The surface we are looking at belongs to a nitroreductase from Nocardia. It is made of several strands, the helices beside them and a few loop residues, and it mixes hydrophobic side chains with charged ones.

Here is the target: MALYRRTNGRVGGHLPAWPDARILLLDHVGAKSGTHRTSPLMYHADGDLIAVAASKAGQPTHPAWFHNLKANPDTTIRIGARSHPVRARVATDAERNLLWPKFIEFFPSYDFYQRHAGNRTIPIVILMLV

And here is our starting binder, a nanobody of 126 residues: QVQLVESGGGLVQAGGSLRLSCAVSGRTSSRYSAGWFRQAPGKEREFVATISGSFGIPLYADSVKGRFTISRDTAKNMVFLQMNSLKIEDTALYYCAVKPPGRLGSPLSPRAWDYWGQGTQVTVSS

Co-folded model of the target and the binder:
Amino acid sequence: MALYRRTNGRVGGHLPAWPDARILLLDHVGAKSGTHRTSPLMYHADGDLIAVAASKAGQPTHPAWFHNLKANPDTTIRIGARSHPVRARVATDAERNLLWPKFIEFFPSYDFYQRHAGNRTIPIVILMLV
Amino acid sequence: QVQLVESGGGLVQAGGSLRLSCAVSGRTSSRYSAGWFRQAPGKEREFVATISGSFGIPLYADSVKGRFTISRDTAKNMVFLQMNSLKIEDTALYYCAVKPPGRLGSPLSPRAWDYWGQGTQVTVSS
Repeated sequence: MALYRRTNGRVGGHLPAWPDARILLLDHVGAKSGTHRTSPLMYHADGDLIAVAASKAGQPTHPAWFHNLKANPDTTIRIGARSHPVRARVATDAERNLLWPKFIEFFPSYDFYQRHAGNRTIPIVILMLV
Repeated sequence: QVQLVESGGGLVQAGGSLRLSCAVSGRTSSRYSAGWFRQAPGKEREFVATISGSFGIPLYADSVKGRFTISRDTAKNMVFLQMNSLKIEDTALYYCAVKPPGRLGSPLSPRAWDYWGQGTQVTVSS
């Protein structure tokens, strides 16, 4: 508790096995249920663009939060101690071609996830700060 | 500590083209985000286009999408705005802006941008 408060969320903002990974908390609303949910996601930031991958650790279906954001794209993310309103959109194929190598460079396990995702191309979602 | 100098503005007929340039100098990160904003007489400064630092992903206002292209030459520390199919409504003072990497803020908000040039006038005539 005290270390978390002193670090402004540095503890819990990283994965122990991948110390260079950065984690945000994504709020999303169930597309069918209307249930409010919060999911921890790895992200990459480029100024005002935050990108997350719908990897689901290489499983063959998209994660629920991906579908929820498509239905309700205006939401909130938390990075460290601060919450930010965002509007989500799916990256275009051209944008994904630019972003995916950066995700692999930052977190090489994404290459493994894509190889094991079956028929799906893992989408990238851009979270634009509003 | 960071200086931005815009150039390339001028008078152009509707349907014509202009290319704006922004020279970025001084002490800044090499991975800054850059943007173009404009201000017409009697209006607030508005977002035109941005280009992200590390990814180089452009974002455009709906009013200019398909007509304007933002680009950057990182070796020369220059930012460009190619403006095609210009309309009378594009008449404005155009500003270059930059912000360091890691700063979060909406690209639509001028308050989110740390450094500004003095602007270059674009006037589109019929």

Every structure and binding change here comes from computation, and none has been observed in an experiment. Residues are numbered sequentially along each chain, not by an antibody scheme. Each variant is built on the best design so far, the incumbent, and compared with it.

## Variant 1: S106D

We begin in the binder's CDR3, trading serine for negatively charged aspartate. The starting design has no reliable pose, so we cannot say what S106 touches. According to the structural model, S106D decreases binding to the target. The pose stays uncertain, leaving no contacts to explain the drop, and we keep the starting design.

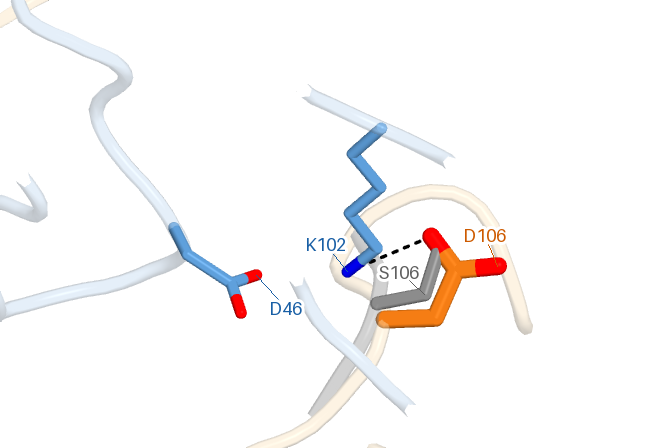
S106D near target D46 and K102, with the old binder laid onto the new pose, the old side chain gray, the new one orange and target residues blue. Throughout, dashed lines are the polar contacts of just the one model drawn; the text follows the consensus of the predictions, so the two can differ.

## Variant 2: K99N/L104I

These CDR3 swaps remove a positive charge and reshape a hydrophobic side chain, both without known partners. The K99N/L104I variant is predicted to bind less tightly than the incumbent. It cannot be placed with confidence either, and we cannot separate the two swaps, so both are dropped.

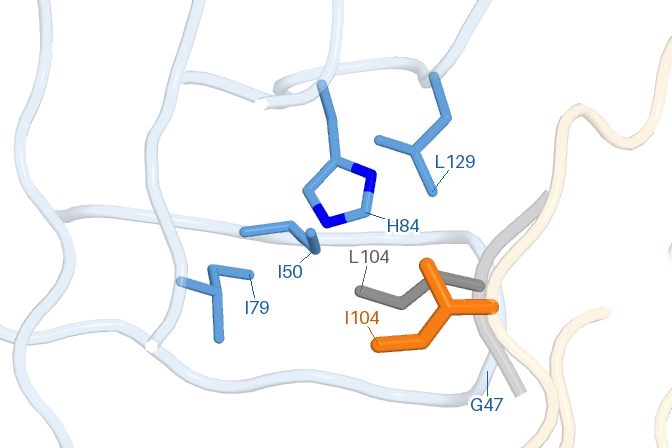
L104I with target G47, I50, I79, H84 and L129.

## Variant 3: S54H/S106F

Two serines with unknown contacts, in CDR2 and CDR3, give way to ring-bearing residues. S54H/S106F is expected to lower affinity for the target. With no settled pose the cause stays open, and the starting design stands.

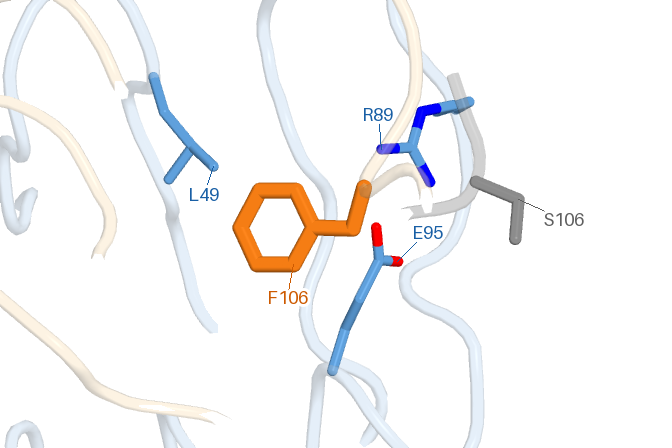
S106F with target L49, R89 and E95, the old binder laid onto the new pose.

## Variant 4: G105I

Next, a CDR3 glycine with no assignable partners becomes isoleucine. Against the target, G105I performs better than the incumbent in the prediction, and we carry it forward.

We now have a credible pose, yet binder I105 only grazes target D48 and L129. Perhaps replacing flexible glycine restricts the loop and helps its neighbors settle onto the surface.

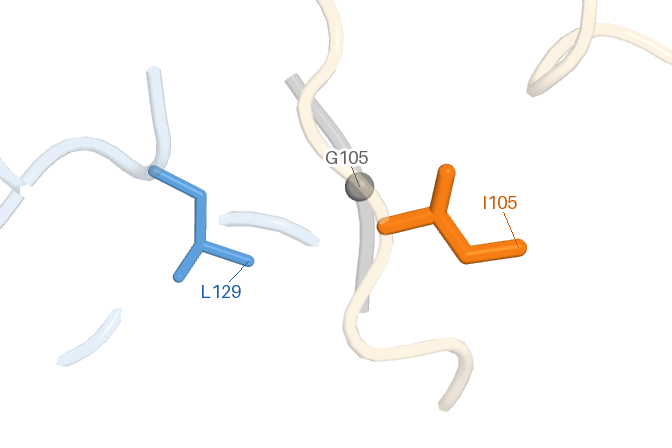
G105I beside target L129.

## Variant 5: P101E

Binder P101, in CDR3, brushes target G47. When P101E is introduced into the incumbent, predicted binding is left essentially unchanged. The glutamate rests against G47 but brings its negative charge near target D46, so added contact and repulsion may cancel. We keep proline.

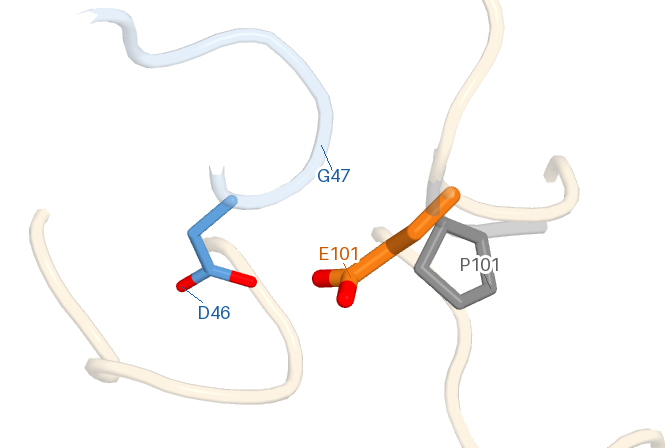
P101E with target D46 and G47.

## Variant 6: S106K

Lysine replaces binder S106, which hydrogen-bonds to the backbone of target L129 and lies against L129 and V130. In the model, S106K decreases binding. The pose becomes unreliable again, and we discard the swap. A long, charged side chain may be a poor match for this hydrophobic spot.

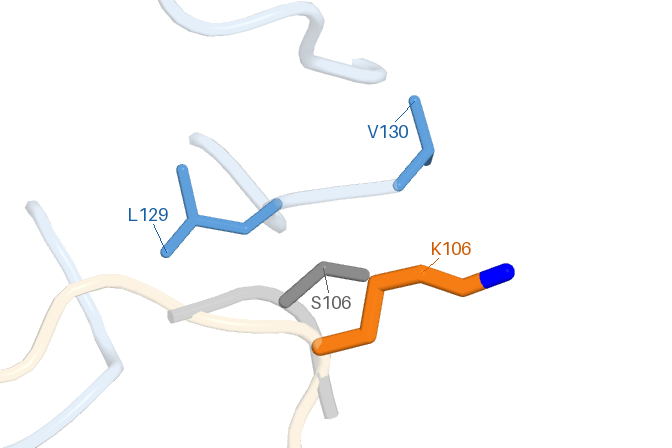
S106K with target L129 and V130.

## Variant 7: I57M/P58N/S106I

In CDR2, binder I57 nestles against target L49, E95 and L99, and the backbone of binder P58 hydrogen-bonds to target R89. Both change here, along with the serine that holds target L129. The I57M/P58N/S106I variant is predicted to bind far less tightly than the incumbent.

No dependable pose survives. Disturbing both loops together may be too much, but we cannot single out a swap, and we keep none.

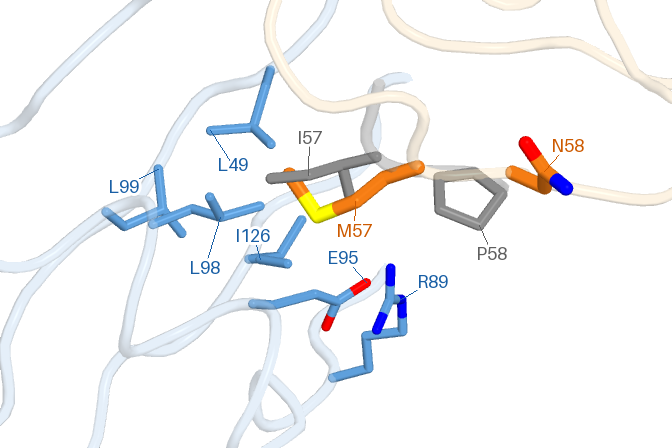
I57M/P58N with target L49, R89, E95, L98, L99 and I126.

## Variant 8: L104N

Binder L104 sits against target I50, I79 and L129, and asparagine offers a polar side chain of roughly similar size. L104N is expected to lower affinity sharply. The binder can no longer be placed reliably, probably because an amide gives up water here without finding polar partners. Leucine stays.

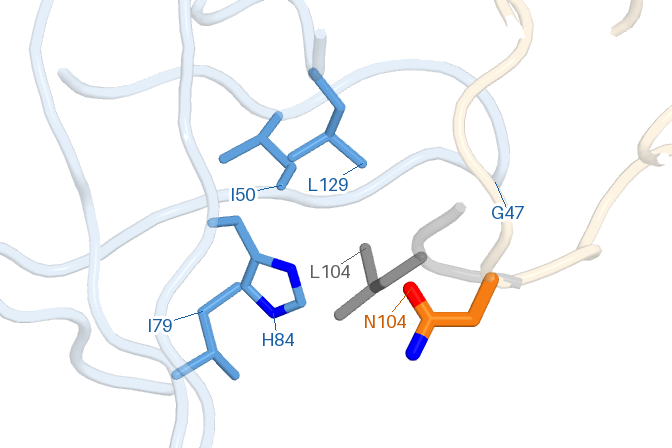
L104N with target G47, I50, I79, H84 and L129.

## Variant 9: F55I/I105Y/P107H

Binder F55, in CDR2, contacts target D46, L98, L99 and K102. In CDR3, I105 skims target D48 and L129, while P107 presses on them. F55I/I105Y/P107H is predicted to perform worse than the incumbent.

Binder I55 gains a backbone hydrogen bond to target D46 but loses L98, and binder Y105 and H107 make only glancing contact. The hydrogen bonds to target R89 and L129 also disappear. Looser contact across both loops is a plausible cause, and we set the variant aside.

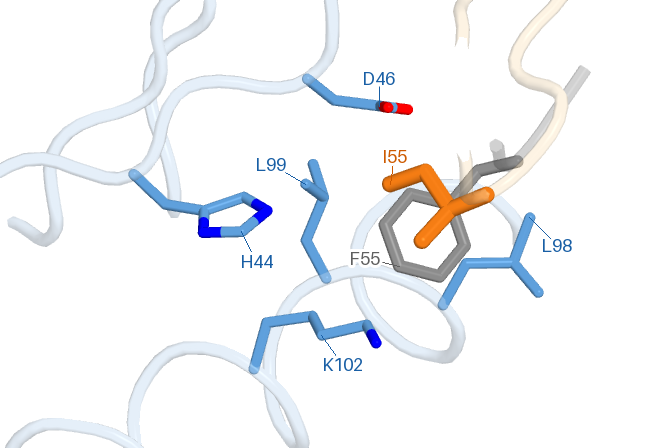
F55I with target H44, D46, L98, L99 and K102.

## Variant 10: S52P/P101G

Binder S52, in CDR2, lightly touches target D46 and D48, as binder P101 does target G47. With S52P/P101G introduced, modelled binding is weakened.

The new proline just reaches D46, and the glycine still brushes G47. Target L98 passes from binder F55 to I57, and binder D62 gains a salt bridge with target R87. These contacts do not explain the loss, though altered loop flexibility might. The incumbent holds.

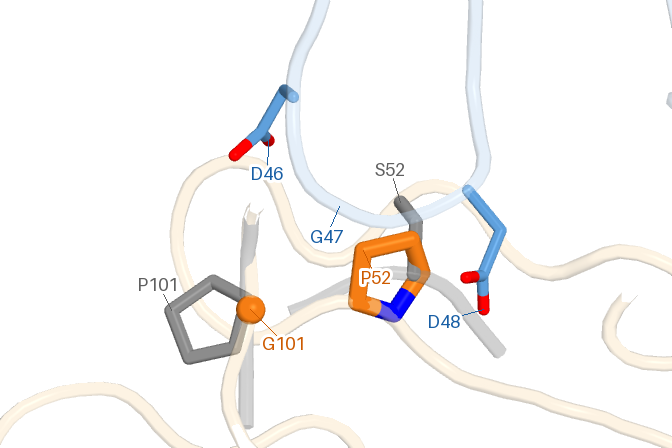
S52P/P101G with target D46, G47 and D48.

## Variant 11: G53A/F55W

Both swaps enlarge CDR2 residues: G53, which hardly meets target D46, and F55, which lies between that aspartate and target L98, L99 and K102. According to the structural model, G53A/F55W greatly increases binding, and it becomes the incumbent.

Binder W55 spreads over target H44, A45, D46, L49, A51, L99 and K102. Both new residues form backbone hydrogen bonds to D46. Elsewhere, binder S52 picks up target L49, while binder L104 loses target I50. The larger ring probably fills the space between strands and helix, and alanine may steady the loop, but the credit belongs to the pair.

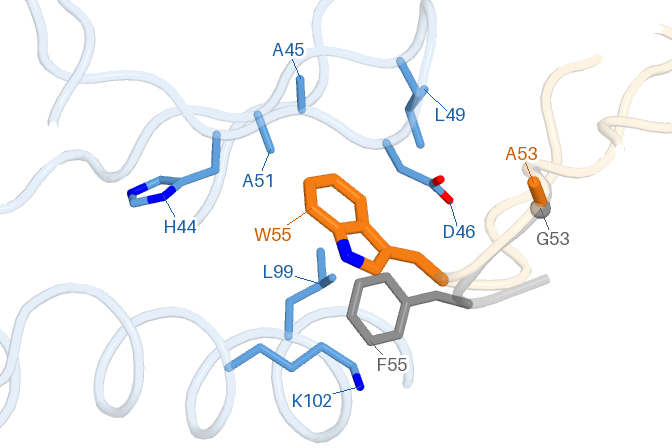
G53A/F55W with target H44, A45, D46, L49, A51, L99 and K102.

## Variant 12: S52R/P58A/S106N

Each residue swapped here makes a hydrogen bond: binder S52 to target D46, P58 to target R89, and S106 to target L129. The S52R/P58A/S106N variant is computed to bind far less tightly than the incumbent.

Binder R52 forms a salt bridge with target D48, but all those hydrogen bonds vanish, as does one from binder S54 to target D46. The new charge pair apparently cannot repay the disruption, and we keep the incumbent.

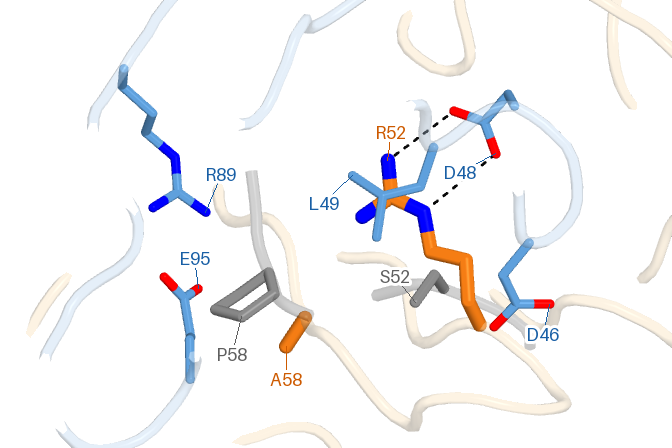
S52R/P58A with target D46, D48, L49, R89 and E95.

## Variant 13: S106P/R111D

Proline replaces the serine bonded to target L129, and we reverse the charge of CDR3's R111, which has no lasting target contact. In the prediction, S106P/R111D performs far worse than the incumbent and is dropped.

Binder P106 retains only target V130, and binder D111 finds no steady partner. Losing L129 could matter, or the reversal could act indirectly on the loop. This pair cannot tell us which.

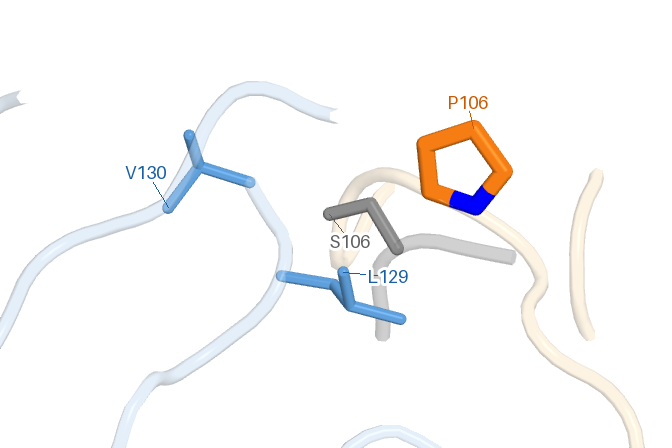
S106P with target L129 and V130.

## Variant 14: L59V/I105K/S106P

Binder L59, in CDR2, leans on target L49 and M128. Binder I105 grazes target D48 and L129, and S106 holds target L129 and V130. When L59V/I105K/S106P is introduced, predicted binding improves, and all three swaps go forward.

Binder V59 keeps target M128, and P106 keeps target V130. Binder K105 hydrogen-bonds to target D48 through its backbone, so we should not assume its charge is responsible. Binder W55, I57 and P107 gain target F103, L98 and M128, respectively, which may outweigh the lost bonds to target R89 and L129.

Proline at 106 is evidently acceptable in this company. That casts suspicion on R111D in the previous variant, without isolating it.

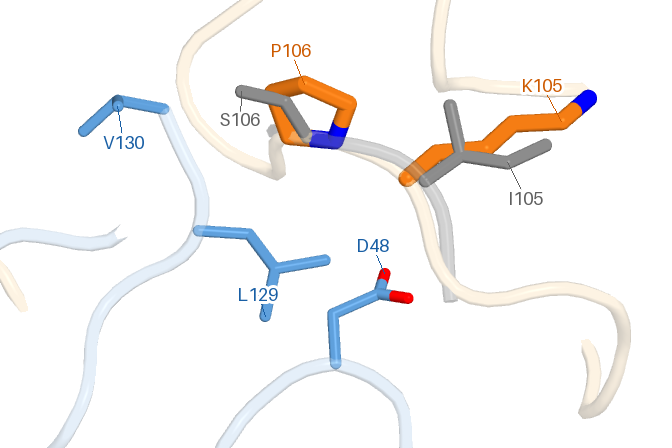
I105K/S106P with target D48, L129 and V130.

## Variant 15: S54L/I57L

Back in CDR2, the backbone of S54 bonds to target D46, and binder I57 covers target L49, E95, L98 and L99. S54L/I57L is expected to raise affinity, and we adopt it.

Binder L54 keeps the bond and adds packing against D46, while L57 keeps the same partners. Binder S52, P106 and L108 gain target L49, L129 and M128, respectively, as binder W55 releases L49 and binder V59 and P107 leave M128. The benefit may come from a subtly better overall fit, with either swap contributing.

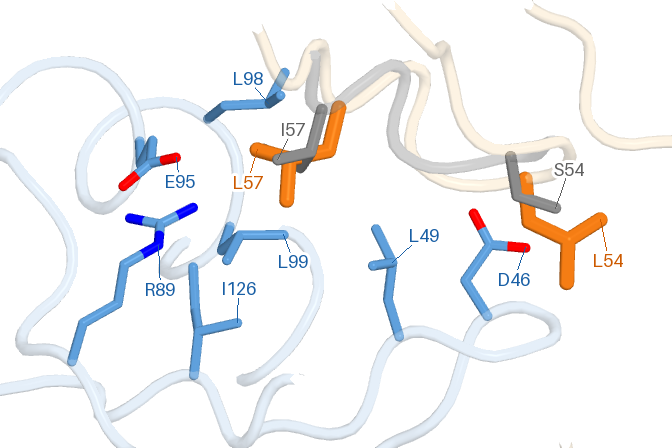
S54L/I57L with target D46, L49, R89, E95, L98, L99 and I126.

## Variant 16: P106W

Binder P106 now rests on target L129 and V130, and we swap it for tryptophan. According to the model, P106W greatly decreases binding.

The tryptophan keeps both partners and adds target M128, but over in CDR2, W55 loses target F103. Extra bulk, or the loss of proline's rigidity, may shift how the binder sits. We keep proline.

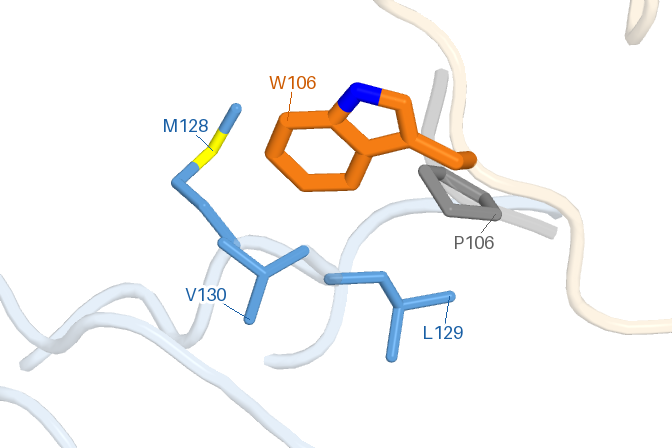
P106W with target M128, L129 and V130.

## What this target wants

The best design overall is variant 15, which carries G53A/S54L/F55W/I57L/L59V/G105K/S106P. It has a confident modelled interface and is predicted to bind far better than the start.

Here is its sequence: QVQLVESGGGLVQAGGSLRLSCAVSGRTSSRYSAGWFRQAPGKEREFVATISALWGLPVYADSVKGRFTISRDTAKNMVFLQMNSLKIEDTALYYCAVKPPGRLKPPLSPRAWDYWGQGTQVTVSS

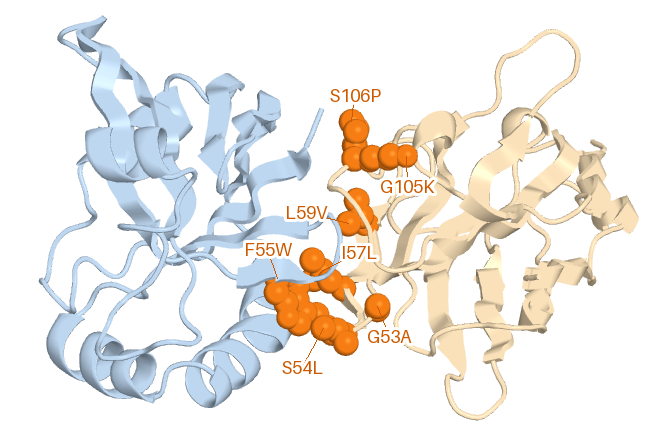
The whole final complex, target pale blue and binder pale orange, with side chains that differ from the start as orange spheres.

In CDR2, the predictions favor surrounding target D46 with hydrogen bonds, from binder S52 and the backbones of A53, L54 and W55. They favor a large aromatic at binder position 55, spanning the target's strands and helical L99, K102 and F103, and an aliphatic side chain at 57, against target L49, L98 and L99.

In CDR3, they favor hydrophobic leucine at 104, against target I50, H84 and L129, and isoleucine or lysine over glycine at 105. Position 106 does best with something compact: serine or, with suitable accompanying swaps, proline. Binder K99 forms a salt bridge with target D48, which binder K105 and P107 also engage, and binder L108 covers target M128. Binder R103 lies against the like-charged target R82, a possible cost that remains untested.

The predictions argue against polar asparagine at binder position 104 and against charged or bulky residues at 106. Replacing S52 or making R111 acidic also looks unfavorable, although we see those swaps only in combinations. Above all, they favor keeping both loops seated together, since an extra contact in one place can come with a greater loss elsewhere.